How can a small protein grip a surface where oily and charged side chains lie side by side? Covering leucine and phenylalanine is favorable, but covering a nearby carboxylate costs energy unless it finds a partner. This is the problem posed by a site of helices and loops on an AMP-dependent ligase C-terminal domain-containing protein from Hymenobacteraceae.

Target sequence: MLISHGVNFFHTQVEDVLKELLHISSYYQVTATRTGSMDKVEVSNELDEFYMHTLGLSEITEESVVQHESLRQLRGECIKKIKDNIGLSMDVKLVAYGALPRSEGGKLSRIKDLRTVYS

The starting design, a 70-residue minibinder: NEEKVMTKEELIKLIELFLRFVDRLLKKIKRMLEGGKDSEEVRRIVEKWSKYIEESAGIILEKVIAVLEQ

Predicted complex (target, then binder):
């Protein structure tokens, strides 16, 4: 469970929202940071491997998103669905299939909470 | 000529990726049904996804025909 800006949420709520999107794989990571007095929550989402192949991409960079309207639309849809369903504005990062660390066997924390440094 | 020509190996890989995509997509639908998601909402989602699958499958099959006609 994470708390951001007075809102409680679980990473599984993010998962539930994202699983309705065609081109997002099941691999994601939620990262929370705090800079000064501001919390920042980011979701990194691996794209489906077939989808990446149809775009002719082996990596995803900020230039990839700038150059491909479908990636911009997908990112925007992710941001909107998260806001509508969880009530938080989260940054969304699209990453290549395989870019996030894999679990070594069993339940892996999908959360990286880096905010404890400032409390 | 250095025009792009899809090899049988490349086509087999594309087919494998598509099959895994379809498998994941059907598993997502199965979980929605098991979880009691509203049937009308699931139908709307499936209608959108089926159009993409039909188009993608058609493109792949055309590539199969093209490779076999070389």

All structures and effects on binding described here are computed, and none is measured. Each variant is compared with the parent sequence, meaning the best design up to that point.

## Variant 1: L17N

Leu17, in the binder's first helix, rests against target Glu49, Phe50 and His53. What does L17N do?

Prediction: Computed binding goes down, and the model cannot place the binder with confidence. Asparagine is close to leucine in size, but its polar amide is probably a poor cover for the target's phenyl ring.

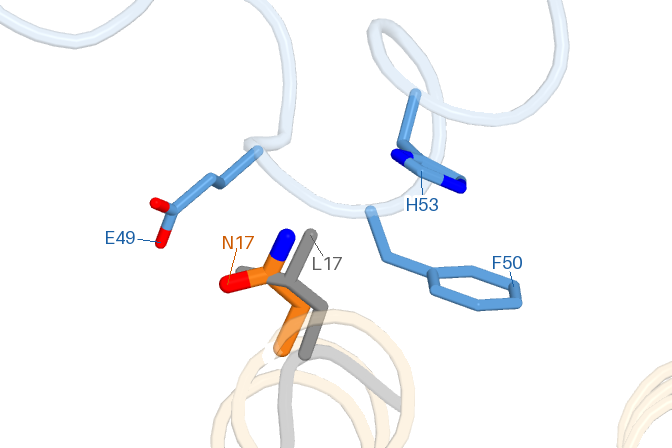
L17N beside target Glu49, Phe50 and His53; in all close-ups the old side chain is gray, the new one orange and target residues blue. The close-ups each come from a single predicted structure, whose polar contacts are dashed; the text follows the consensus of the predictions, so the two can differ.

## Variant 2: L17I

How does L17I fare at the same position, against target Glu49, Phe50 and His53?

Prediction: The substitution is predicted to be advantageous, and it enters the parent sequence. Ile17 keeps target Glu49 and Phe50 but no longer reaches His53. Branching nearer the backbone may give a snugger hydrophobic fit, though the contacts alone do not explain the gain.

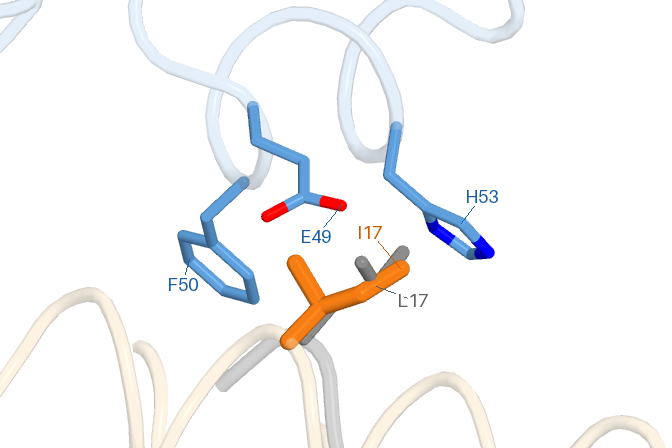
L17I with target Glu49, Phe50 and His53.

## Variant 3: L14N+F21L

In the first helix, binder Leu14 meets target Phe50 and His53, while binder Phe21 lies against target Leu22, Asp48 and Phe50. What follows from L14N+F21L?

Prediction: Predicted binding is much weaker, with no reliable placement of the binder. Both substitutions take nonpolar surface away from the target's Phe50, which is a plausible cause, but their shares cannot be separated.

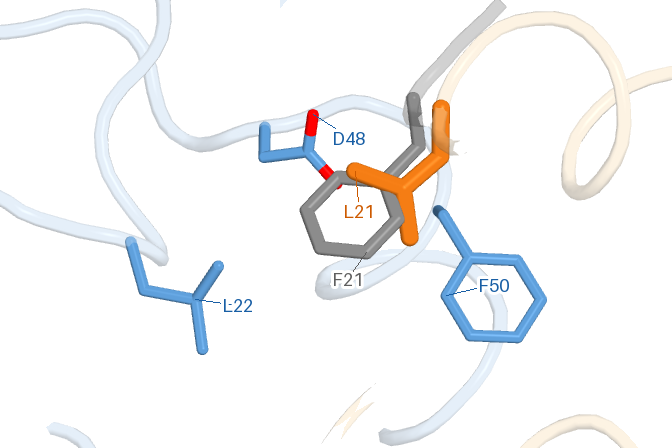
F21L with target Leu22, Asp48 and Phe50.

## Variant 4: F18Q

Binder Phe18, also in the first helix, touches only target Phe50. What is the effect of F18Q?

Prediction: By the model, this variant is far less likely to bind, and its docking is uncertain. A flexible amide presumably cannot replace the packing of one aromatic ring on another. A residue with few partners can still matter greatly.

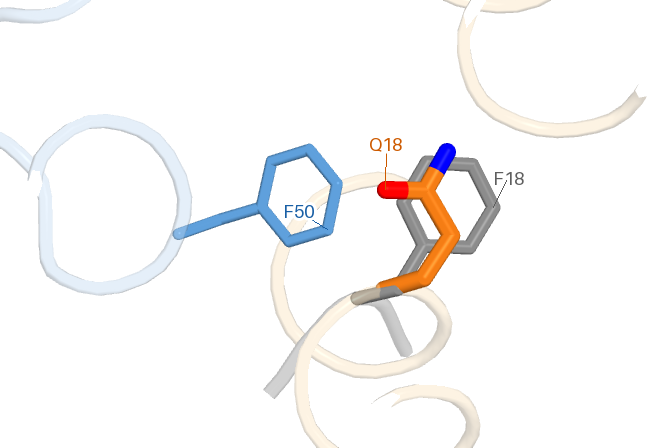
F18Q with target Phe50.

## Variant 5: Y52L

From the second helix, binder Tyr52 contacts target Leu22, His23 and Phe50. How does the complex respond to Y52L?

Prediction: Computed binding drops. Leu52 has no lasting contact with the target, and the binder shifts. Its Lys13 now pairs with target Glu49 and its Arg24 hydrogen-bonds to the backbone of target Leu22, but the salt bridge from binder Lys37 to target Glu20 is lost. Leucine seems too short to span the surface that tyrosine covers.

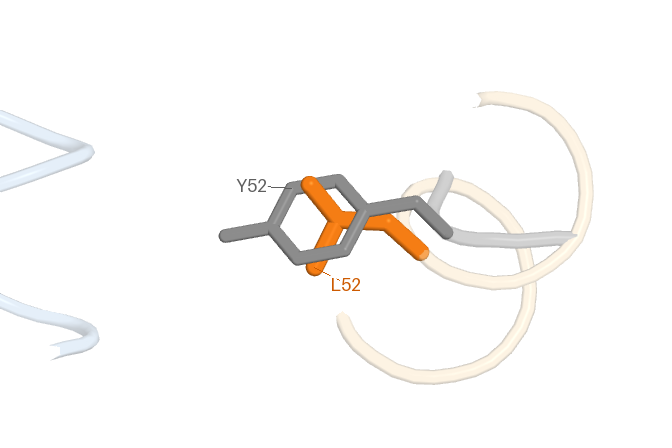
Y52L, with the old binder laid onto the new pose and no target residue near enough to draw.

## Variant 6: F21I+M32Q

Binder Phe21 sits against target Leu22, Asp48 and Phe50, and binder Met32, farther along the first helix, grazes target Glu20. What comes of F21I+M32Q?

Prediction: The pair is predicted to be severely damaging, and no dependable bound arrangement emerges. Loss of the ring is the likelier cause, given how little Met32 touches, but this variant isolates neither substitution.

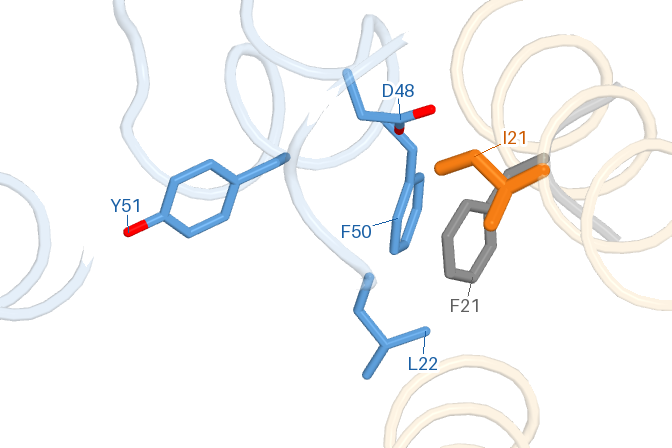
F21I, laid onto the earlier design's pose, with target Leu22, Asp48, Phe50 and Tyr51.

## Variant 7: F21N

What happens when F21N alone changes the binder residue that faces target Leu22, Asp48 and Phe50?

Prediction: Computed binding falls sharply. Asn21 only brushes target Phe50, and the binder moves. Its Lys48 and Ile59 reach the target, while its Arg24 loses the salt bridge to target Asp48 and its Leu25 leaves target Leu22. Together with the leucine and isoleucine variants, this suggests that a broad ring is needed to bridge the target's Leu22 and Phe50.

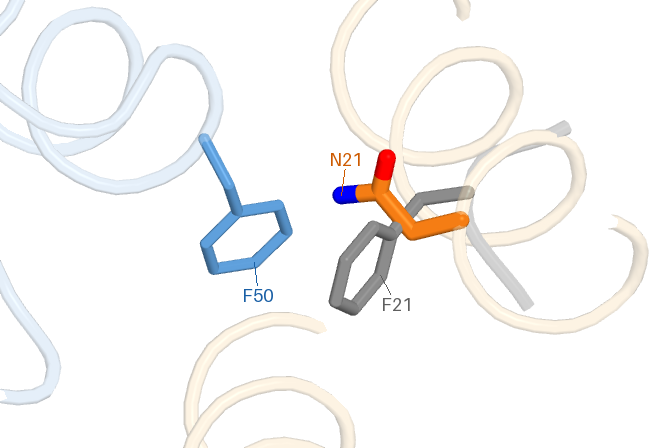
F21N with target Phe50, the old binder laid onto the new pose.

## Variant 8: L26Q+K48R

Binder Leu26, in the first helix, has no consistent target partner, and binder Lys48, in the second, just skims target Glu77. What does L26Q+K48R do?

Prediction: Predicted binding is stronger, and both substitutions are carried forward. Neither Gln26 nor Arg48 holds a steady contact with the target, so the interface offers no explanation. An indirect effect on the binder's helices is possible, and neither substitution can be credited alone.

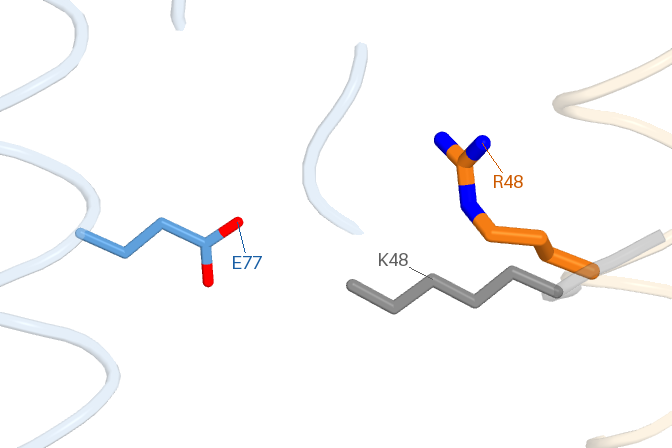
K48R with target Glu77.

## Variant 9: W49I

Binder Trp49, in the second helix, lies across target Glu20 and Leu22. How does W49I fare?

Prediction: The model finds binding much less likely and gives no trustworthy pose. The broad indole can cover both a leucine and the carbon stem of a glutamate. Isoleucine is hydrophobic too, but probably lacks the reach.

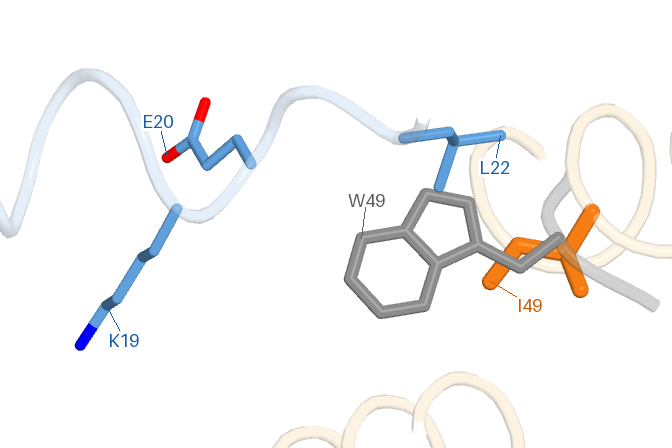
W49I with target Lys19, Glu20 and Leu22.

## Variant 10: R20H

Binder Arg20, in the first helix, forms a salt bridge with target Glu49. What is the result of R20H?

Prediction: A large fall in computed binding follows. His20 keeps no regular contact with the target. Histidine is shorter than arginine and mostly uncharged at neutral pH, so it likely offers the carboxylate neither the reach nor the charge it needs.

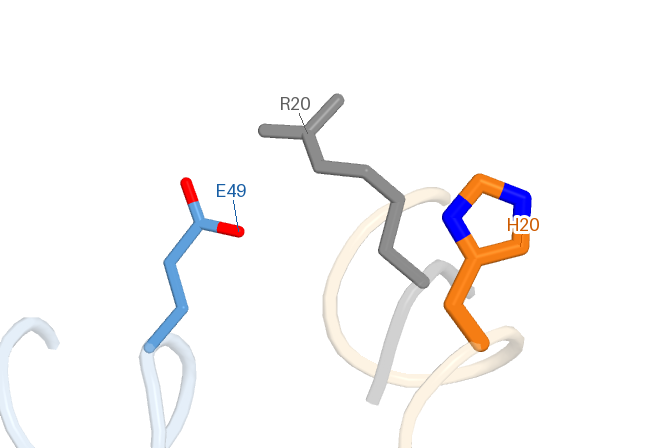
R20H with target Glu49.

## Variant 11: I17L+R24N

In the first helix, binder Ile17 touches target Glu49 and Phe50, and binder Arg24 forms a salt bridge with target Asp48. What does I17L+R24N do?

Prediction: The pair is predicted to be tolerated, leaving binding about level, and the parent sequence stays. Leu17 regains target His53, Asn24 is only in light contact with target Asp48, and binder Met32 leaves target Glu20. The salt bridge appears dispensable in this combination.

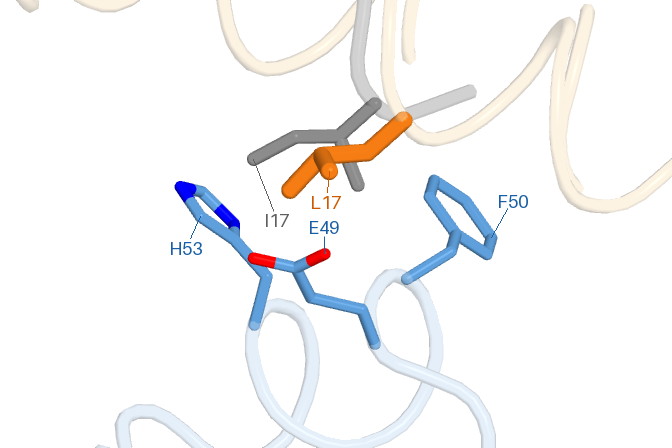
I17L with target Glu49, Phe50 and His53.

## Variant 12: I17L

Binder Ile17 again starts against target Glu49 and Phe50. What does I17L do with binder Arg24 left in place?

Prediction: Predicted binding is far weaker, although Leu17 adds a contact with target His53. The direction agrees with variant 2, so touching more residues need not mean a better fit. Comparison with variant 11 suggests that R24N offsets the loss, but the contacts do not show how, and variation between predictions may contribute.

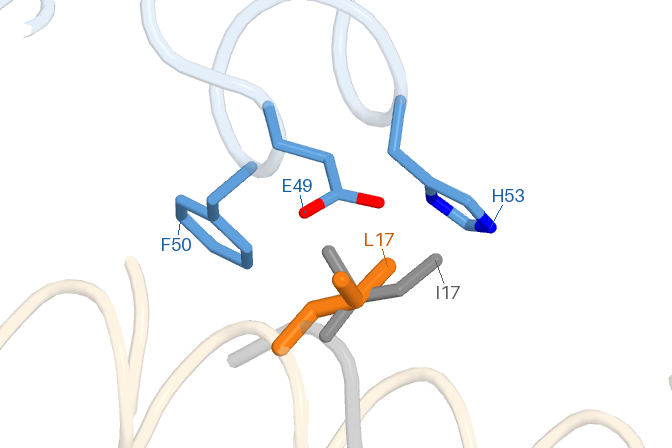
I17L as a single substitution, with target Glu49, Phe50 and His53.

## Variant 13: R31D

Binder Arg31, late in the first helix, makes no persistent contact with the target. How does the charge reversal R31D fare?

Prediction: Computed binding goes up, and Asp31 joins the parent sequence. It lightly touches target Lys19, while binder Met32 leaves target Glu20 and now rests on Lys19. No salt bridge appears, but a negative charge near that lysine is plausibly more favorable than a positive one.

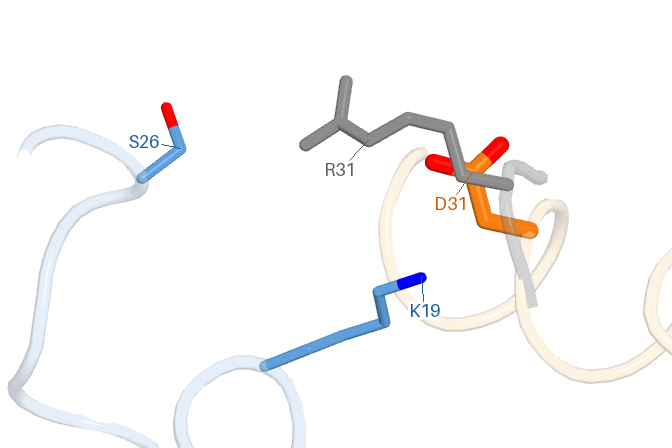
R31D with target Lys19 and Ser26.

## Variant 14: E41R+W49N

In the second helix, binder Glu41 has no stable target contact, and binder Trp49 covers target Glu20 and Leu22. What follows from E41R+W49N?

Prediction: This variant is less likely to bind, by the model. Arg41 forms a salt bridge with target Glu20 and a hydrogen bond to the backbone of target Asp16. Asn49, however, scarcely reaches target Leu22, and binder Phe21 and Leu25 lose that leucine too. The new polar contacts seem not to repay the lost packing, although neither substitution is tested alone.

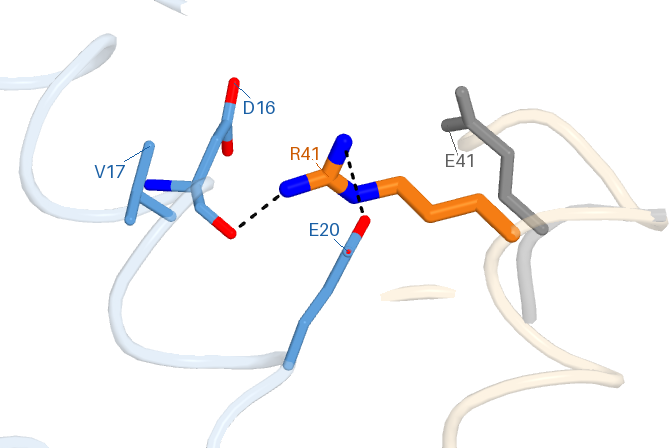
E41R with target Asp16, Val17 and Glu20, the old binder laid onto the new pose.

## Variant 15: M32L

Binder Met32 lies against target Lys19 in the current parent sequence. What is the effect of M32L?

Prediction: The substitution is predicted to be damaging. Leu32 makes no sustained contact with the target. Methionine's longer, unbranched chain probably reaches the lysine's hydrocarbon stem where leucine cannot.

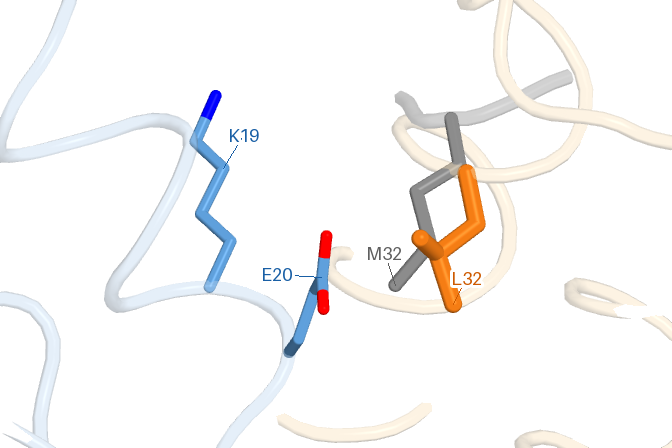
M32L with target Lys19 and Glu20.

## Variant 16: I45T

Binder Ile45, in the second helix, rests on target Glu20. What does I45T do?

Prediction: Computed binding goes down steeply. Thr45 is out of steady contact with the target. Binder Lys28 and Met32 also lose target Lys19, and Lys28 gives up its hydrogen bond to the backbone of target Ile24, while binder Ile17 picks up target His53. The smaller, more polar threonine apparently loosens this whole end of the interface.

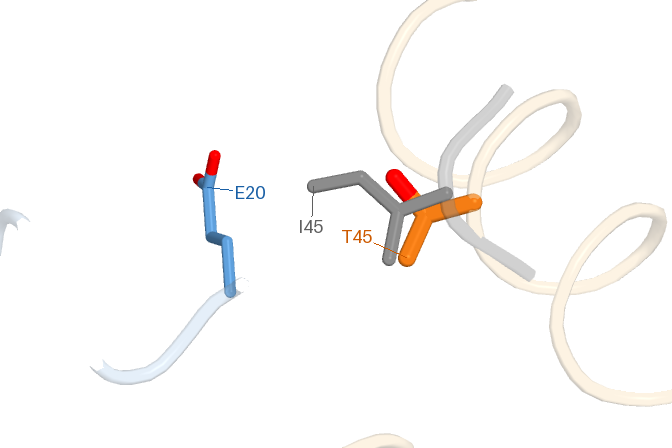
I45T with target Glu20.

## What the target asks of a binder

The best design is variant 13, which carries L17I+L26Q+R31D+K48R. Its predicted binding is much stronger than that of the starting design, and its interface is modelled with confidence.

Final sequence: NEEKVMTKEELIKLIEIFLRFVDRLQKKIKDMLEGGKDSEEVRRIVERWSKYIEESAGIILEKVIAVLEQ

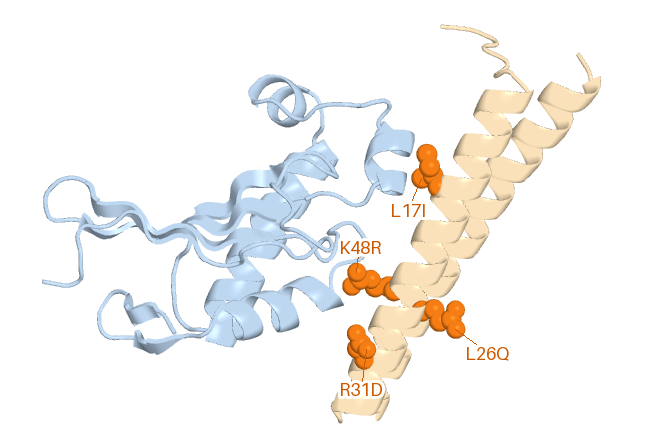
The whole final complex, with the target pale blue, the binder pale orange and side chains that differ from the start as orange spheres.

The predictions favor a hydrophobic cover over the target's Phe50 and Leu22. On the binder, that means aromatic rings at Phe18, Phe21, Trp49 and Tyr52, and isoleucine rather than leucine or asparagine at position 17. Binder Leu14, Leu25, Ser56 and Ile60 complete the cover, though none is tested alone. At its edge, the model prefers binder Ile45 against target Glu20 and binder Met32 against target Lys19, so even charged target residues offer useful packing surface.

Among charges, the predictions favor binder Arg20 opposite target Glu49, and aspartate over arginine at binder position 31, near target Lys19. The salt bridge from binder Arg24 to target Asp48 looks more negotiable. Binder Lys28 hydrogen-bonds to the target backbone and binder Lys37 pairs with target Glu20, but their importance is untested. Binder Gln26 and Arg48 are favored as a pair, for unclear reasons.

The model argues against shrinking the aromatic residues, placing polar groups in the hydrophobic cover, or giving up packing on target Leu22 in exchange for charge pairs at the rim.